User: The target is bacterial Fumarase D: MISERVSDAYVYGEICQAIGRAAVLLCKSGEPVTKEAIQVMLEIYWEQQNDDFMNVIYEKAINALD
The starting antibody Fv, numbered sequentially along each chain, is: VH: EVHLVESGGGLVQPGRSLRLSCAASGFTISRSSLHWVRQAPGKGLEWVSDIRGGLKRIGYADSVKGRFTVSRDNAKNSLYLQMNSLRGEDTAIYYCAKIKAFVNIEFSFFGGVWGQGTTVTVSS VL: DIQMTQSPILLSASVGDRVTITCRASQSIDHHLNWYQQRTNGSPRLLIYAASILQSGVPSRFSGSGSGTDFTLTINSLQPDDEADYYCQQSEIIKGWTFGAGTRLEIK

Reply: All structures and binding outcomes here are computed predictions, not measurements.

User: Is the variant with heavy Arg57Ile and Ser108Arg predicted to bind less well than the start?

Reply: Yes, less well. CDR-H2 loses a positive charge and CDR-H3 gains one, but neither design has a reliable pose to explain the result. The start remains the current lead.

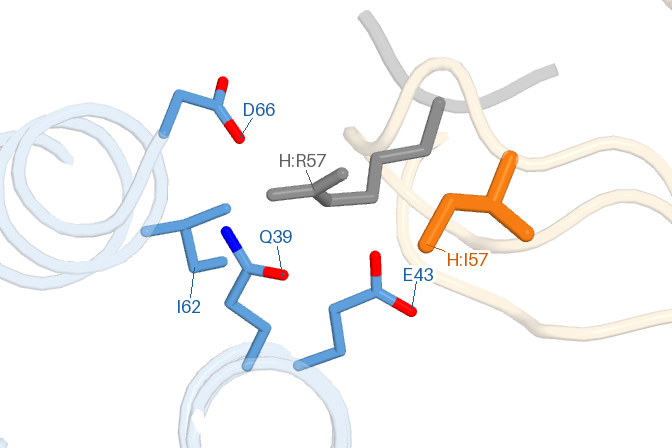
Heavy Arg57Ile, with the old side chain gray, the new one orange, and target Gln39, Glu43, Ile62 and Asp66 blue. Throughout, dashed lines are the polar contacts of just the one model drawn; only those that persist from model to model count as bonds in the text.

User: Do heavy Arg52Lys and Phe109His hurt predicted binding?

Reply: No, it is essentially unchanged. CDR-H2 keeps its charge and CDR-H3 gets a more polar ring. The pose stays uncertain, and neither mutation is kept.

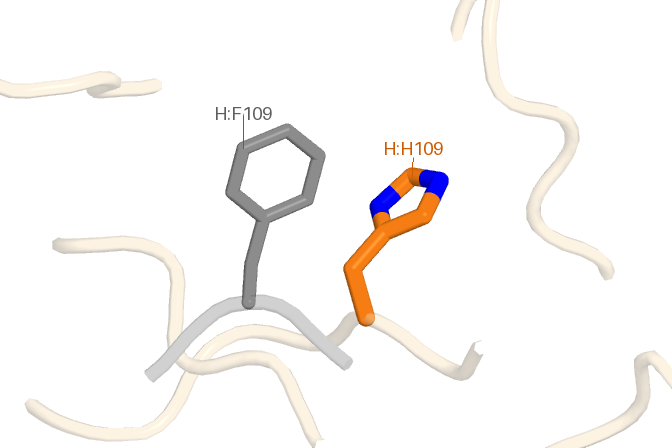
Heavy Phe109His, with the old binder overlaid on the new pose and no target residue close enough to draw.

User: Does heavy Ser108Leu leave modelled binding better or worse?

Reply: Neither; it looks about equal. The larger, hydrophobic side chain only grazes target Ile44 and Gln48, perhaps too lightly to matter. Serine stays.

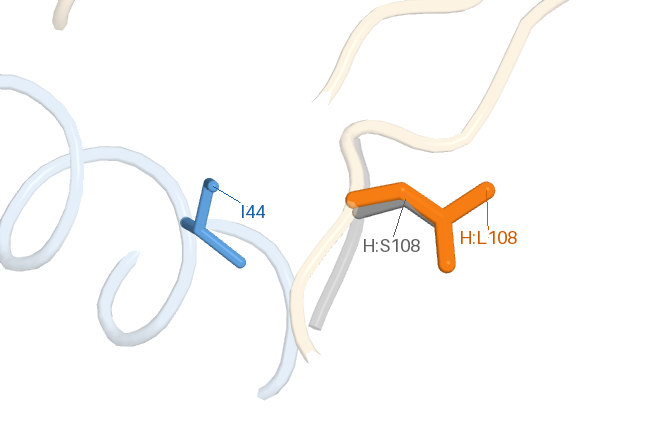
Heavy Ser108Leu beside target Ile44.

User: Is heavy Gly54Pro a predicted help, a hindrance, or neither?

Reply: A hindrance, so it is dropped. Proline restricts the CDR-H2 backbone, but without a dependable pose the cause is unclear.

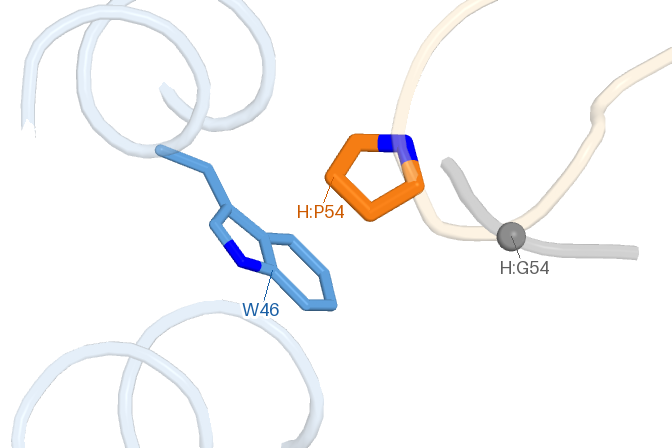
Heavy Gly54Pro beside target Trp46.

User: Is heavy Arg31Ile expected to be worse at binding than the current lead?

Reply: Yes, worse. A long, charged CDR-H1 side chain becomes branched and nonpolar, with no trustworthy contacts to interpret. Arginine stays.

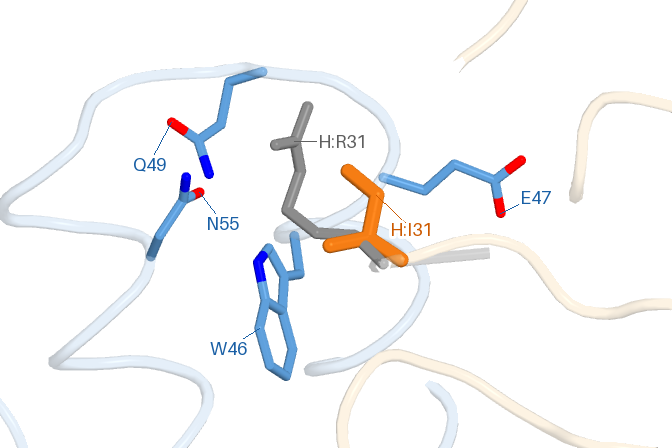
Heavy Arg31Ile with target Trp46, Glu47, Gln49 and Asn55.

User: With heavy Ser108Pro and Phe109Trp, is the antibody predicted to bind less well?

Reply: No, about as well. The proline's backbone hydrogen-bonds to target Gln48, and the tryptophan rests against target Ile44 and Glu47. These contacts bring no clear advantage, and the start remains the current lead.

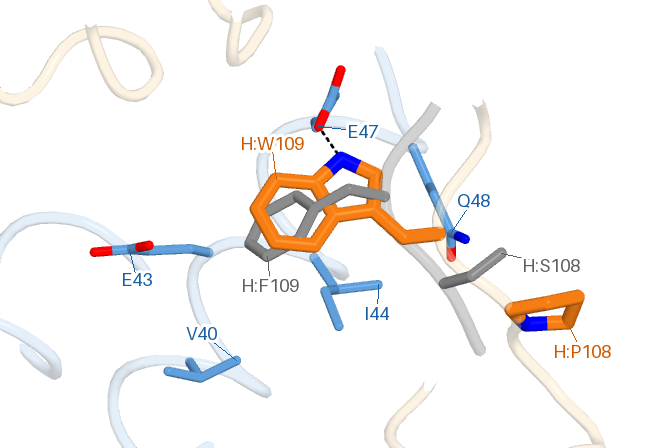
Heavy Ser108Pro and Phe109Trp with target Val40, Glu43, Ile44, Glu47 and Gln48.

User: Do heavy Arg31Gly and Phe109Leu hurt modelled binding?

Reply: Yes, they hurt it, and both are discarded. Removing heavy Arg31 again accompanies a decline, though this step neither separates the mutations nor gives a reliable pose.

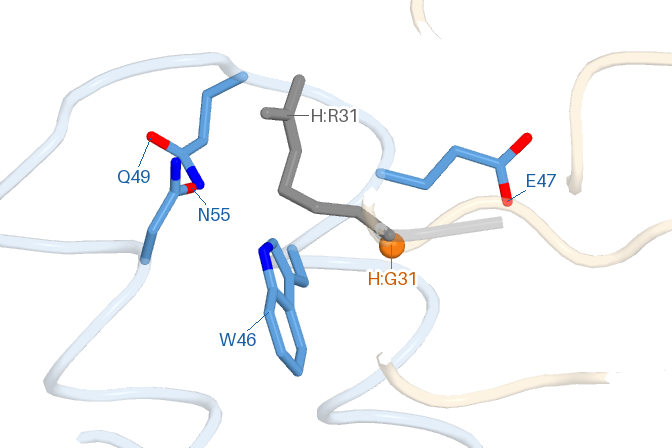
Heavy Arg31Gly with target Trp46, Glu47, Gln49 and Asn55.

User: Tell me whether heavy Ile99Arg leaves predicted binding better or worse.

Reply: Better. Where the pose was uncertain, this CDR-H3 arginine now lies against target Ile44 and forms a salt bridge with target Glu47. Its hydrocarbon stem and charged tip plausibly suit a hydrophobic patch bordered by an acid. This becomes the current lead.

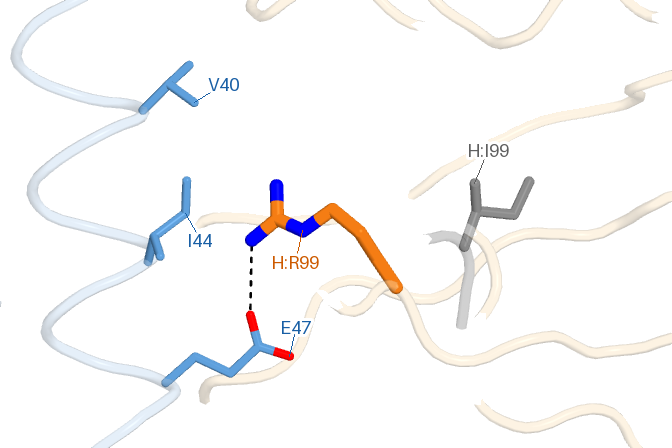
Heavy Ile99Arg with target Val40, Ile44 and Glu47, the old binder overlaid on the new pose.

User: What is the verdict on heavy Lys56Gly with Val103Pro?

Reply: A predicted hindrance. In the current lead, heavy Lys56 in CDR-H2 hydrogen-bonds to target Asn63 and pairs with target Asp66, while heavy Val103 in CDR-H3 packs against target Met41 and Ile44. The variant has no dependable pose, possibly through lost contacts or altered loop shapes, and is dropped.

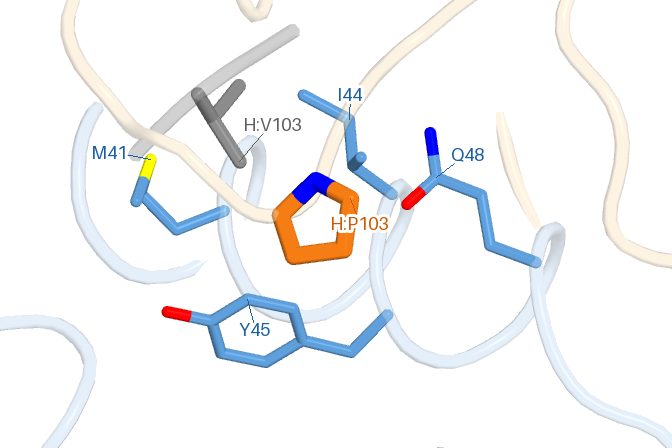
Heavy Val103Pro overlaid on the earlier pose, with target Met41, Ile44, Tyr45 and Gln48.

User: Is the variant with heavy Arg99Ile and Phe107Pro computed to be worse at binding?

Reply: Yes, worse. It gives up the salt bridge to target Glu47 and a CDR-H3 ring covering target Leu25, Leu26, Ser29, Glu31 and Met41. Either loss could explain why the pose becomes uncertain. The current lead stands.

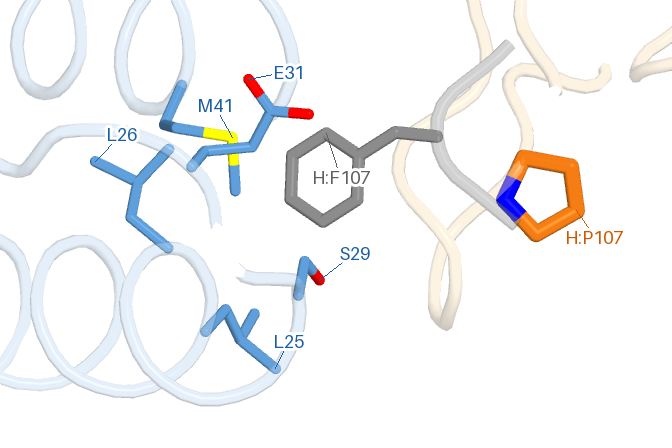
Heavy Phe107Pro overlaid on the earlier pose, with target Leu25, Leu26, Ser29, Glu31 and Met41.

User: Is the light Asp30Arg variant predicted to bind less well?

Reply: No, better. The CDR-L1 aspartate has no consistent target contact, whereas arginine hydrogen-bonds to the backbone of target Ser29 and Gly30 and forms a salt bridge with target Glu31. Longer reach and reversed charge probably suit this acidic loop. Heavy Arg52 also gains packing against target Val40. The mutation is kept.

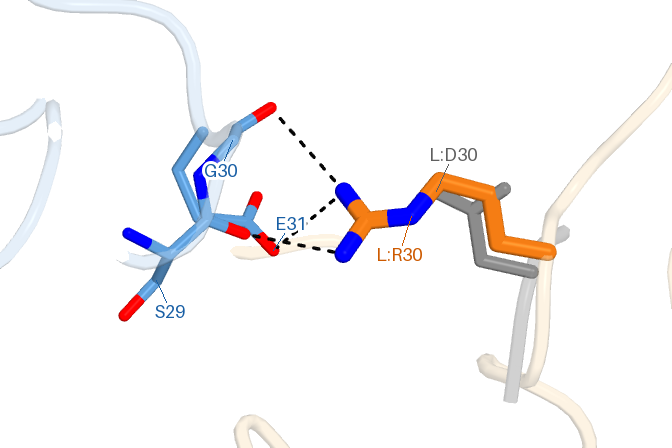
Light Asp30Arg with target Ser29, Gly30 and Glu31.

User: Does heavy Arg99Asn hurt expected binding?

Reply: Yes, it does. In the current lead, this arginine only brushes target Val40, Ile44 and Glu47; the shorter, neutral asparagine brushes just Glu47. Heavy Arg52 also loses its salt bridge to target Glu36 and its packing against target Val40 and Glu43, so the harm may be partly indirect. Arginine stays.

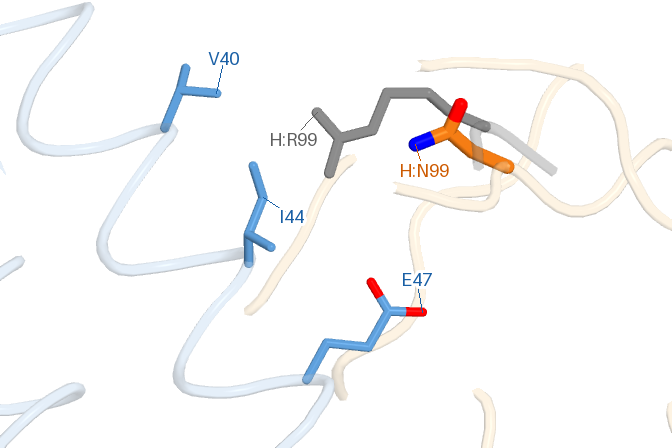
Heavy Arg99Asn with target Val40, Ile44 and Glu47.

User: On the current lead, does heavy Gly54Pro leave predicted binding better or worse?

Reply: Better, and it is carried forward. Glycine only skims target Trp46 and Asn63, while proline's ring settles against target Trp46, Glu59 and Ile62. Heavy Ser33 takes over from heavy Ser32 in hydrogen-bonding to target Glu47, and heavy Leu55 gains contact with target Asn63, although heavy Arg52 loses its hold on target Glu36 and Val40. The same mutation fares worse on the starting design, suggesting that its benefit depends on an already established pose.

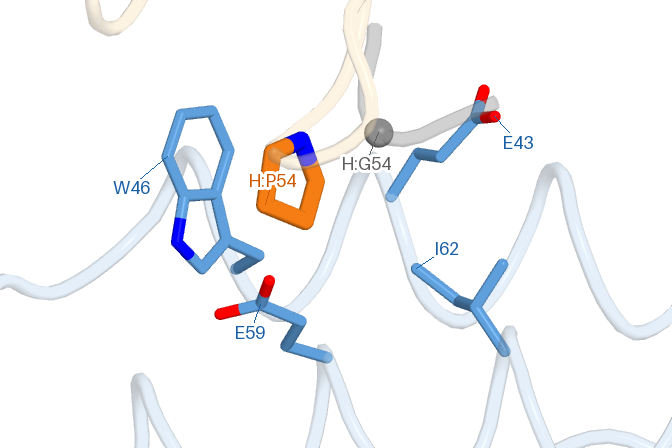
Heavy Gly54Pro with target Glu43, Trp46, Glu59 and Ile62.

User: Are heavy Leu34Met and light Ile94Leu a help, a hindrance, or neither?

Reply: A predicted help, and both are kept. Neither residue at heavy 34 in CDR-H1 contacts the target consistently, and both residues at light 94 in CDR-L3 lie against target Glu36 and Ala37. The contacts do not explain the gain or show which mutation matters.

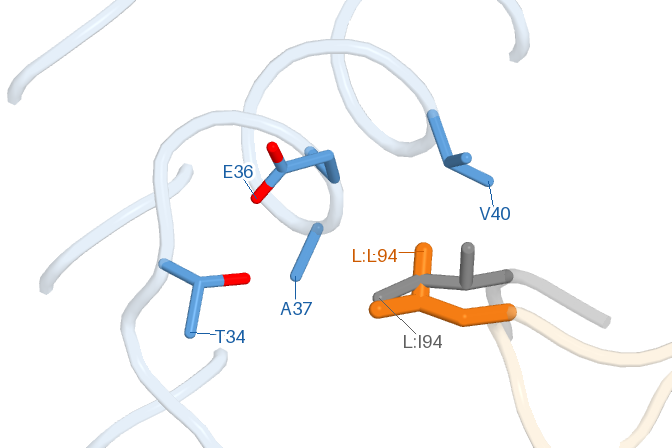
Light Ile94Leu with target Thr34, Glu36, Ala37 and Val40.

User: Is modelled binding worse with heavy Ile105Asp and Phe107Val?

Reply: No, it is better, and both are kept. In CDR-H3, isoleucine grazes target Ser29, and aspartate grazes target Lys28 as well. Valine retains the ring's packing against target Leu25 and Met41, but not Leu26, Ser29 or Glu31. Heavy Phe109 gains target Val40, while light Ile93 shifts from that residue to target Glu31. Heavy Val103 loses target Met41, and light Arg30 loses its bond to target Gly30. The repacking may improve the fit, but neither mutation can be credited alone.

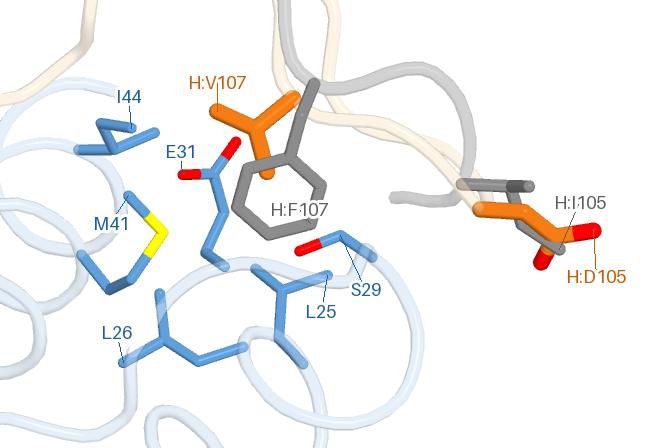
Heavy Ile105Asp and Phe107Val with target Leu25, Leu26, Ser29, Glu31, Met41 and Ile44.

User: With heavy Arg31Lys and Phe102Met, is the antibody expected to bind less well?

Reply: Yes, less well, so neither is kept. Lysine preserves arginine's hydrogen bonds to the backbone of target Trp46 and Gln49 but loses those to target Asn50 and Asn55, and packs against target Trp46 and Glu47 rather than Trp46 and Asn50. Heavy Ser33 loses its bonds to target Glu47, and heavy Arg52 its packing against target Glu43, while heavy Glu106 and Val107 gain contacts with target Ser29. Arginine's broader hydrogen-bonding tip may matter, though heavy 102 in CDR-H3 could contribute despite making no consistent target contact in either form.

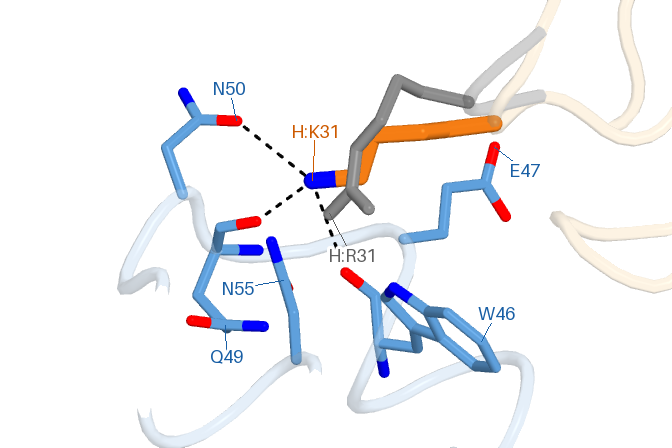
Heavy Arg31Lys with target Trp46, Glu47, Gln49, Asn50 and Asn55.

User: Which design is best overall?

Reply: The one carrying heavy Leu34Met, Gly54Pro, Ile99Arg, Ile105Asp and Phe107Val, with light Asp30Arg and Ile94Leu. It is predicted to bind far better than the start, with a confidently modelled interface.

Its sequence is: VH: EVHLVESGGGLVQPGRSLRLSCAASGFTISRSSMHWVRQAPGKGLEWVSDIRGPLKRIGYADSVKGRFTVSRDNAKNSLYLQMNSLRGEDTAIYYCAKRKAFVNDEVSFFGGVWGQGTTVTVSS VL: DIQMTQSPILLSASVGDRVTITCRASQSIRHHLNWYQQRTNGSPRLLIYAASILQSGVPSRFSGSGSGTDFTLTINSLQPDDEADYYCQQSEILKGWTFGAGTRLEIK

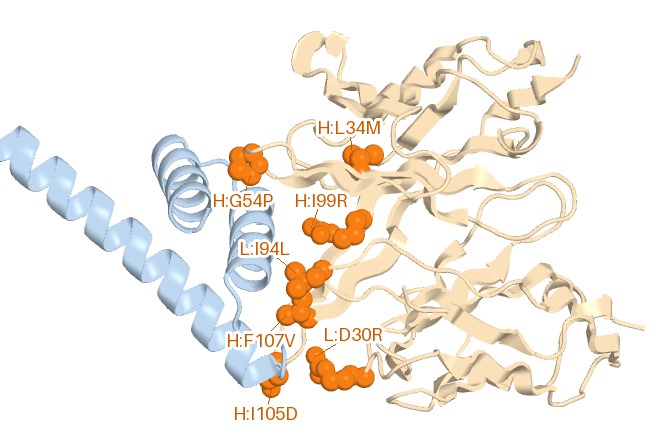
The final complex, with the target pale blue, the binder pale orange and side chains that differ from the start as orange spheres.

User: What does this target want from a binder?

Reply: The predictions favor arginines facing its acids: heavy 99 at target Glu47 and light 30 at target Glu31, each supported by a single-mutation step. In the final model, heavy Arg52 and Arg57 also pair with target Glu43, the latter reaching target Asp66 too. Heavy Arg31 hydrogen-bonds to target Trp46, Gln49, Asn50 and Asn55, and heavy Ser33 to target Glu47.

They also favor nonpolar packing. Heavy Ala101, Val103, Val107 and Phe109 cover target Leu25, Val40, Met41 and Ile44. Heavy Pro54 and Leu55 fit the patch around target Trp46, Glu59 and Ile62, and light Leu94 sits against target Glu36 and Ala37.

The predictions argue against replacing the arginines at heavy 31 and 99, against aspartate at light 30 and, less certainly because those steps involve paired mutations, against proline at heavy 103 or 107. Proline at heavy 54 is favored only in the design that already has a defined pose.